Shaping a nanobody against an S4 domain-containing protein

An isoleucine on a short strand marks this site on the S4 domain-containing protein of Francisella tularensis. The starting binder, a nanobody, gathers several side chains around it and runs its CDR3 loop alongside the strand. Nothing here comes from experiment: both the structures and the effects on binding are computational predictions.

Target sequence: SNRFHQNIIMHPKEAGKRIDVAINEHFEHFSRAQIQKWLKEGSITVNGRATKTKHIVLGDEEVEINIDLLPTNVLIDEDINLKINFEDDDIIVIDKPVNM

Starting nanobody: QVQLQESGGGLVQAGGSLRLSCTASGRTSSLYRMGWFRQAPGKEREFVATVSLFGGTTDYADSVKGRFTISRDNAKNTVYLQMNSLKPEDTAVYYCAASTYGTLGRSREPHYWGQGTQVTVSS

A model of the two together, with the target as the first chain:
Amino acid sequence: SNRFHQNIIMHPKEAGKRIDVAINEHFEHFSRAQIQKWLKEGSITVNGRATKTKHIVLGDEEVEINIDLLPTNVLIDEDINLKINFEDDDIIVIDKPVNM
Amino acid sequence: QVQLQESGGGLVQAGGSLRLSCTASGRTSSLYRMGWFRQAPGKEREFVATVSLFGGTTDYADSVKGRFTISRDNAKNTVYLQMNSLKPEDTAVYYCAASTYGTLGRSREPHYWGQGTQVTVSS
């Protein structure tokens, strides 16, 4: 499956950050641009609602990410290890070893 | 690390009451929410009640609304489940559960679980 489904509970220590920055810090493999797109289209919700990308975290927000991953939704580079993450059955992250 | 210890289970007649307690120890400042789940023989574990530790917001399964009340004592790191008007269908092992800030995975599954306490409701 290419579906990525995760939940985050924002810690009060993250207060003051933009929501897109905070989400990116939890999932570093996604770009901020992709996170912003998902926020705008409602594929990422905050407290059950679509939210602006510039929302400032207060703490205790419940963030739900439920997206279909396509091959282009993750950064793919010949120097990037890609691996399958079996803990999240809906996530395929491919590790590609660096050739000498 | 967080450890959860339940108490208060037992045998009670239908129509009776029990109060369950769950005390958290360890890194309790990381806890966002505590609650109760239950598992009857041959069935999947199901949600019963939850309380937010800072906002105090509660939620209940429809099957227990009006009969069960969750409450908290933050000074003691303890949550309680007051179970009134008990029915034989409430018979189950009751598990305390706790969630922390951060990533919860797909199902928002709690990070920590107690060992469980048996509640048996006889007719």

Positions are numbered sequentially along each chain, without an antibody numbering scheme. The isoleucine is target I9, with target N7 and the acidic D60 and E62 nearby. Each variant is built on the best design so far and compared with it, and substitutions always refer to the binder.

We begin with S29D in CDR1, where the serine has no steady contact with the target. The predicted call: better, and S29D is kept. The aspartate only grazes target H11, but elsewhere binder Y32 now rests on target D60, binder T103 rests on target F27, and the binder G105 backbone hydrogen-bonds to target Q6. The benefit may be indirect, through the way the loops settle.

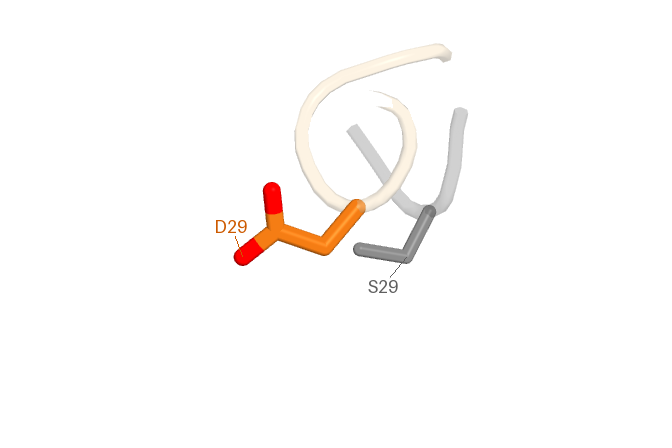
S29D, with no target residue near enough to draw; close-ups show the old side chain in gray, the new one in orange and target residues in blue. Only one of the repeated predictions is pictured each time, with dashes for its possible hydrogen bonds; the text goes by what most predictions agree on, which may be fewer bonds.

Y101E replaces a CDR3 tyrosine that lies against target I9, M10, H11, P12 and D60 and hydrogen-bonds to D60. For binding to the target, Y101E is predicted to be strongly detrimental. No reliable pose emerges. Glutamate lacks the broad ring and would bring a negative charge toward D60, and either could account for the loss.

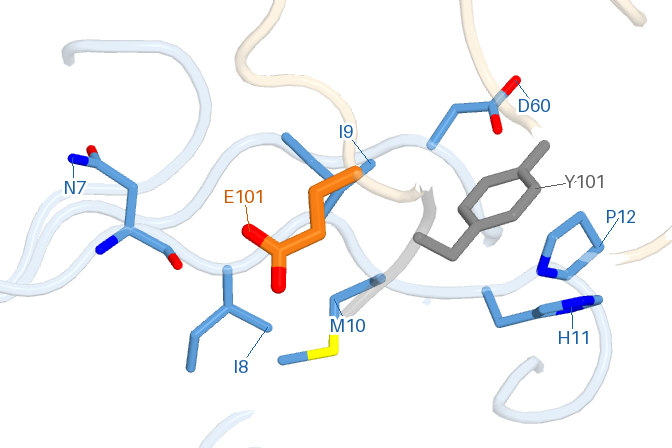
Y101E laid onto the earlier pose, with target N7 to P12 and D60.

G102P alters the neighboring glycine, whose backbone hydrogen-bonds to the backbone of target I9. This variant is predicted to associate far less readily than the best design so far, and the complex cannot be placed with confidence. Proline restricts the backbone, adds bulk and has no amide hydrogen to donate, so it probably fits poorly against the strand.

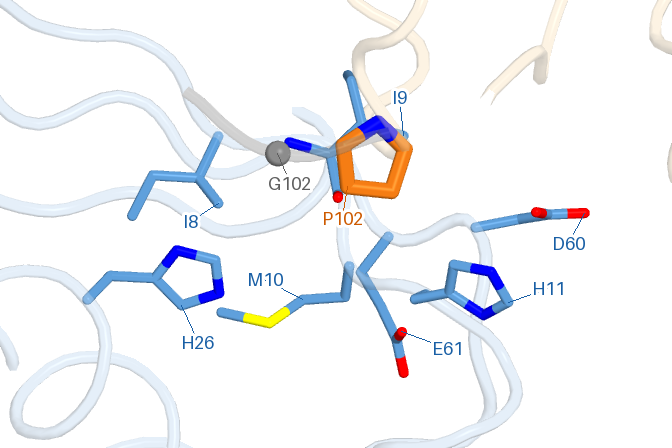
G102P laid onto the earlier pose, with target I8 to H11, H26, D60 and E61.

R33N, G105S and S107F come together. In CDR1, R33 forms a salt bridge with target E62; in CDR3, G105 makes backbone hydrogen bonds to target Q6 and N7, and S107 brushes N7. The predicted call: far worse, with no dependable pose. A lost charge pair or a crowded loop is plausible, but we cannot assign the damage to any one substitution.

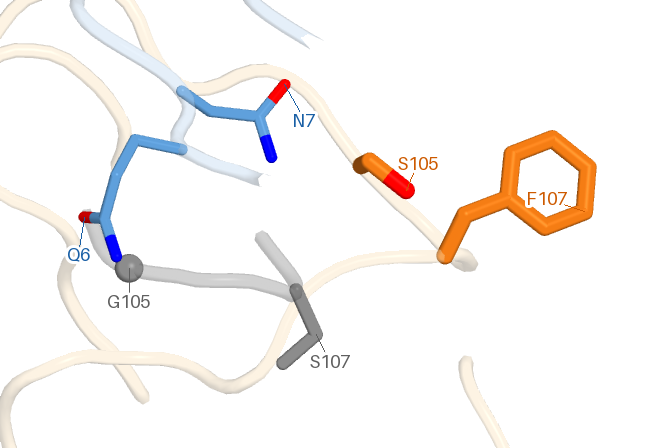
G105S and S107F laid onto the earlier pose, with target Q6 and N7.

F54R changes a CDR2 phenylalanine that rests on target P12 and D60. For binding, F54R is expected to be beneficial, and it is carried forward. Arginine preserves that packing and adds a salt bridge to D60. Its flat guanidinium group can apparently stand in for the ring while also complementing the acid.

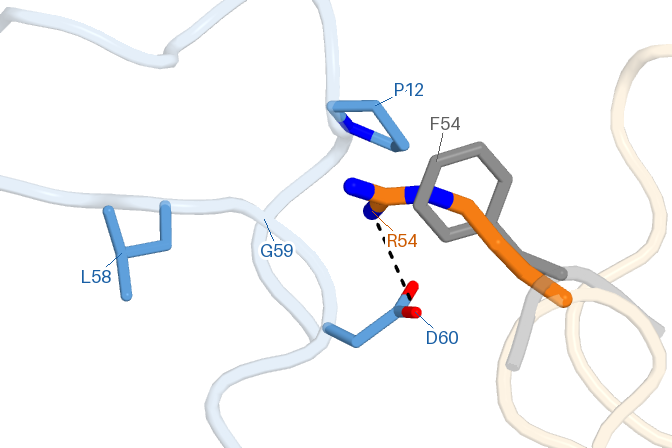
F54R beside target P12, L58, G59 and D60.

G102F returns to the glycine paired with the backbone of target I9. The variant is modelled as associating far less readily, and it finds no trustworthy pose. Phenylalanine retains the amide hydrogen that proline lacks, which suggests that space or backbone shape is the shared difficulty.

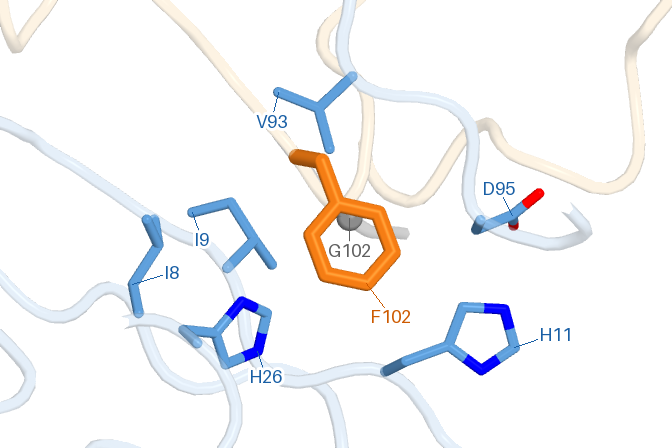
G102F with target I8, I9, H11, H26, V93 and D95.

Y101L puts leucine in place of the tyrosine that covers target I9 to P12 and bonds to D60. The computed call: far worse, again without a credible pose. Leucine is uncharged, so repulsion cannot be the whole story at this position. Both replacements lack the aromatic ring and its hydroxyl, and the site probably needs one or both.

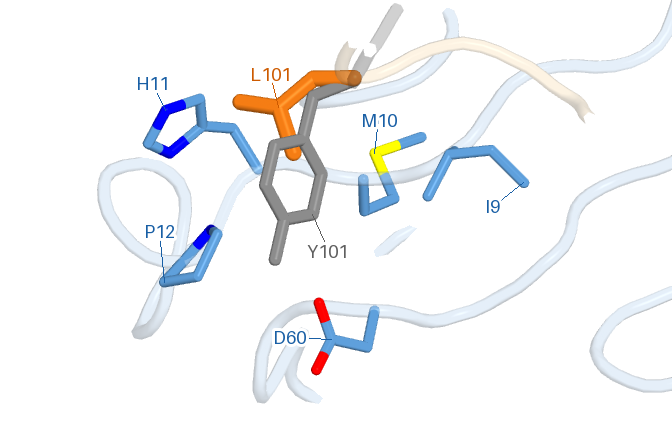
Y101L laid onto the earlier pose, with target I9 to P12 and D60.

R54K exchanges the arginine that packs on target P12 and pairs with D60 for another basic residue. For binding, R54K is predicted to be strongly detrimental. Lysine scarcely reaches either residue and forms no salt bridge. Binder Y32 also loses its packing on target D60 and its hydrogen bond to E62, although binder R108 gains packing on E62. Charge alone seems insufficient: phenylalanine and arginine both offer a flat surface that lysine lacks.

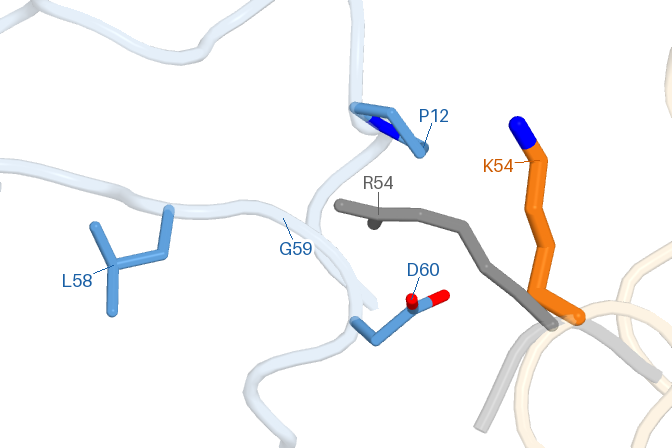
R54K beside target P12, L58, G59 and D60.

L104I changes a CDR3 leucine that touches target I9 and pairs with the backbone of N7. The variant is predicted to associate more readily, and it becomes the best design so far. Isoleucine keeps the backbone bond and packs on both N7 and I9. Binder R108 gains packing on target E62, while the hydrogen bonds from binder Y32 to E62 and from binder G105 to Q6 disappear. Side chains branched at the beta carbon favor extended backbones, which may suit this strand pairing.

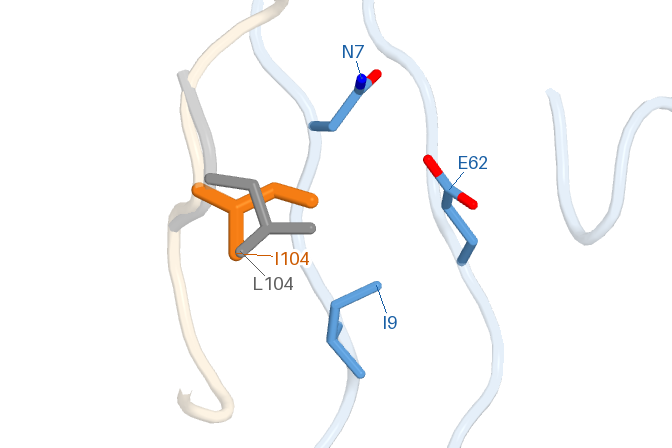
L104I against target N7, I9 and E62.

S52R in CDR2 arrives with S99I and T100N in CDR3. Neither serine has a steady target contact, and the threonine only skims target I9. The predicted call: better, and all three are kept. The pose shifts, with binder R52 forming a salt bridge to target D60 and binder I99 packing on target M100, while binder N100 still just skims I9. Binder R33 also reaches M100, and binder Y32 packs on and hydrogen-bonds to target E62, where binder R108 loses its packing. The added charge pair and the burial of methionine are both reasonable explanations, but no variant separates them.

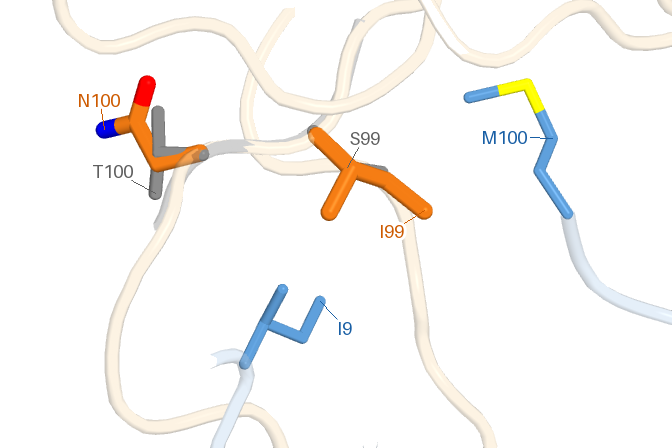
S99I and T100N near target I9 and M100, with the old binder laid onto the new pose.

H111D replaces a CDR3 histidine with no lasting target contact. For binding, H111D is computed to be detrimental, so the histidine stays. The aspartate makes no lasting contact either, and the contacts leave this result unexplained.

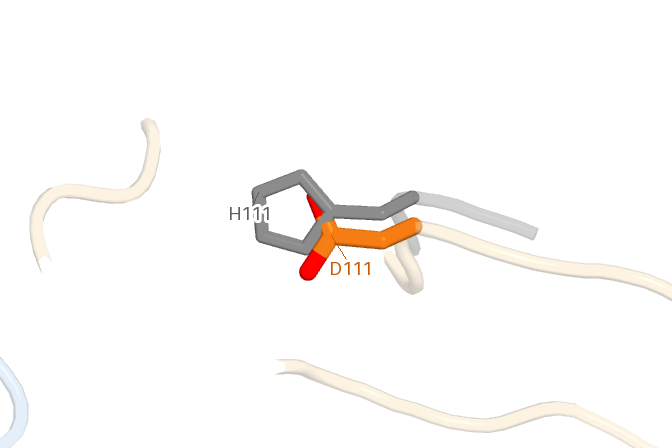
H111D, with no target residue near enough to draw.

R108Y replaces the CDR3 arginine that forms a salt bridge with target E62. The variant is predicted to associate about as readily as the best design so far, and it is not adopted. Tyrosine hydrogen-bonds to E62 and packs on target N7, I9 and E62, but binder R33, F37 and T50 lose contact with target M100. The gains and losses may roughly cancel.

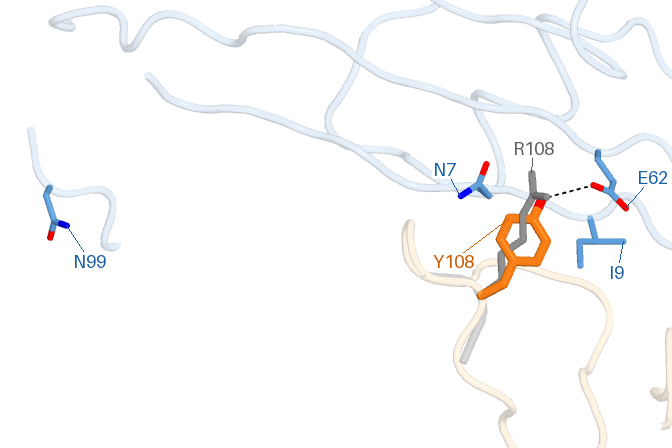
R108Y with target N7, I9, E62 and N99.

Y32D changes the CDR1 tyrosine that lies on target I9, D60 and E62 and hydrogen-bonds to E62. The modelled call: far worse. Aspartate still touches I9 but sits close to the like charge of D60. Binder R52 gains a hydrogen bond to the D60 backbone, yet binder R33, F37 and T50 come away from target M100. Losing the ring and placing an acid among acids probably both contribute.

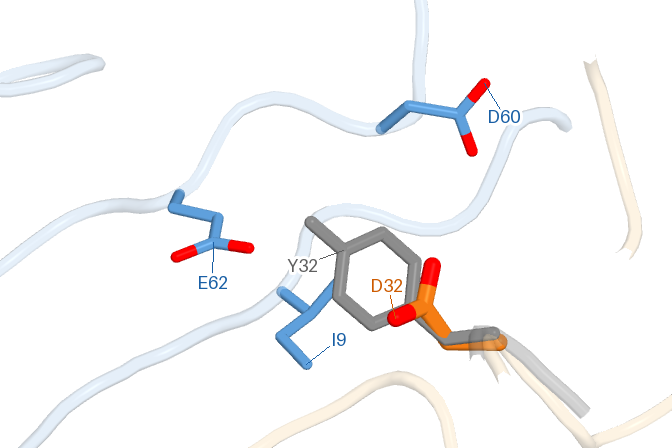
Y32D among target I9, D60 and E62.

S107N alters a CDR3 serine that now lightly touches target N99. For binding, S107N is predicted to be neutral, and the serine remains. Asparagine makes an equally faint contact with target D95, suggesting a peripheral position that accepts either small polar residue.

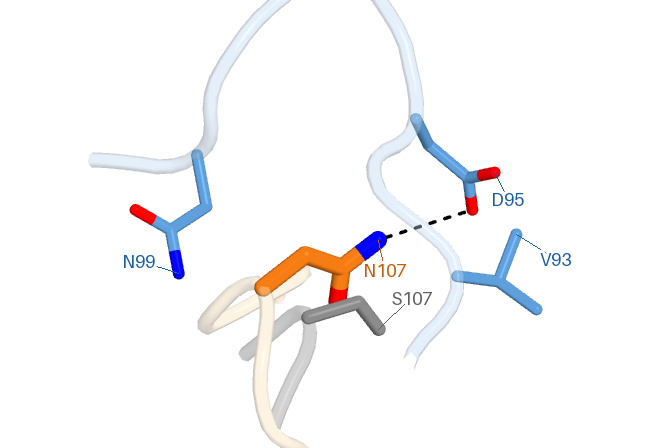
S107N near target V93, D95 and N99.

G102A adds just a methyl group to the glycine bonded to the backbone of target I9. The variant is expected to associate far less readily. The backbone bond survives, but the pose shifts and binder R33, F37 and T50 lose target M100. Together with proline and phenylalanine, this suggests that the position has no room for a side chain, or needs a conformation that only glycine adopts easily.

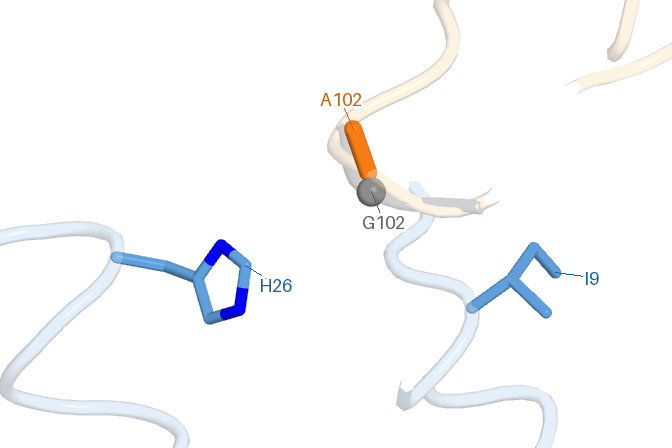
G102A beside target I9 and H26.

P110Y replaces a CDR3 proline that packs on target M100. The predicted call: worse. Tyrosine finds no steady contact, the pose moves, and binder R33, F37 and T50 also release M100. New backbone hydrogen bonds from binder G105 and R106 to target N7, and packing of binder R108 on target E62, do not compensate. The compact proline probably helps shape the pocket around the methionine.

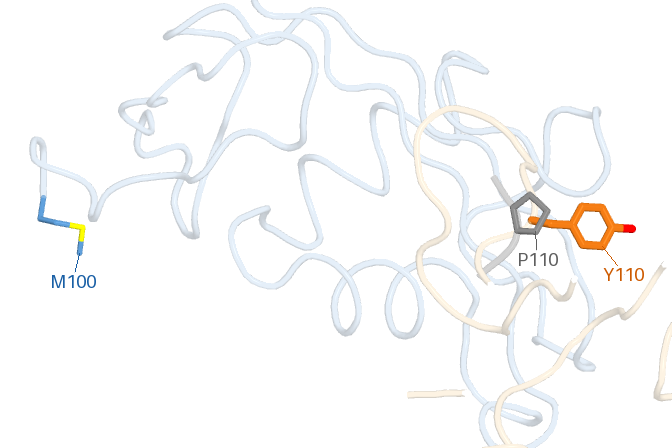
P110Y beside target M100.

The best design overall carries S29D, S52R, F54R, S99I, T100N and L104I. It is predicted to bind far better than the starting nanobody, and its modelled interface is confident.

Final nanobody: QVQLQESGGGLVQAGGSLRLSCTASGRTDSLYRMGWFRQAPGKEREFVATVRLRGGTTDYADSVKGRFTISRDNAKNTVYLQMNSLKPEDTAVYYCAAINYGTIGRSREPHYWGQGTQVTVSS

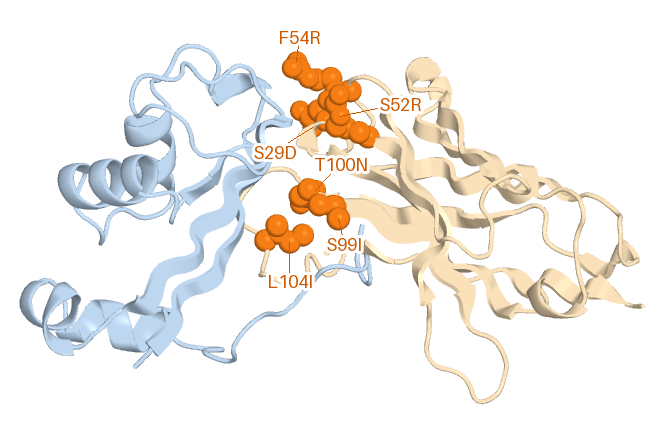
The whole final complex, with the target in pale blue, the binder in pale orange and side chains that differ from the start as orange spheres.

What does this target want from a binder? The predictions favor a CDR3 that pairs with the backbone of target N7 and I9, with glycine at binder position 102, isoleucine at 104 and tyrosine at 101 covering target I9 to P12. Around target D60 and E62 they favor tyrosine at binder position 32 and arginine at 54, accompanied in the best design by R52, while position 108 accepts arginine or tyrosine. They also favor a largely hydrophobic pocket for target M100, lined by binder R33, F37, F47, T50, A97, I99 and P110, although this methionine ends the sequence shown and could be less accessible in a longer protein. They argue against a side chain at binder position 102, losing the tyrosine at 101 or 32, bringing acids toward target D60, lysine at 54, aspartate at 111 and a bulky ring at 110.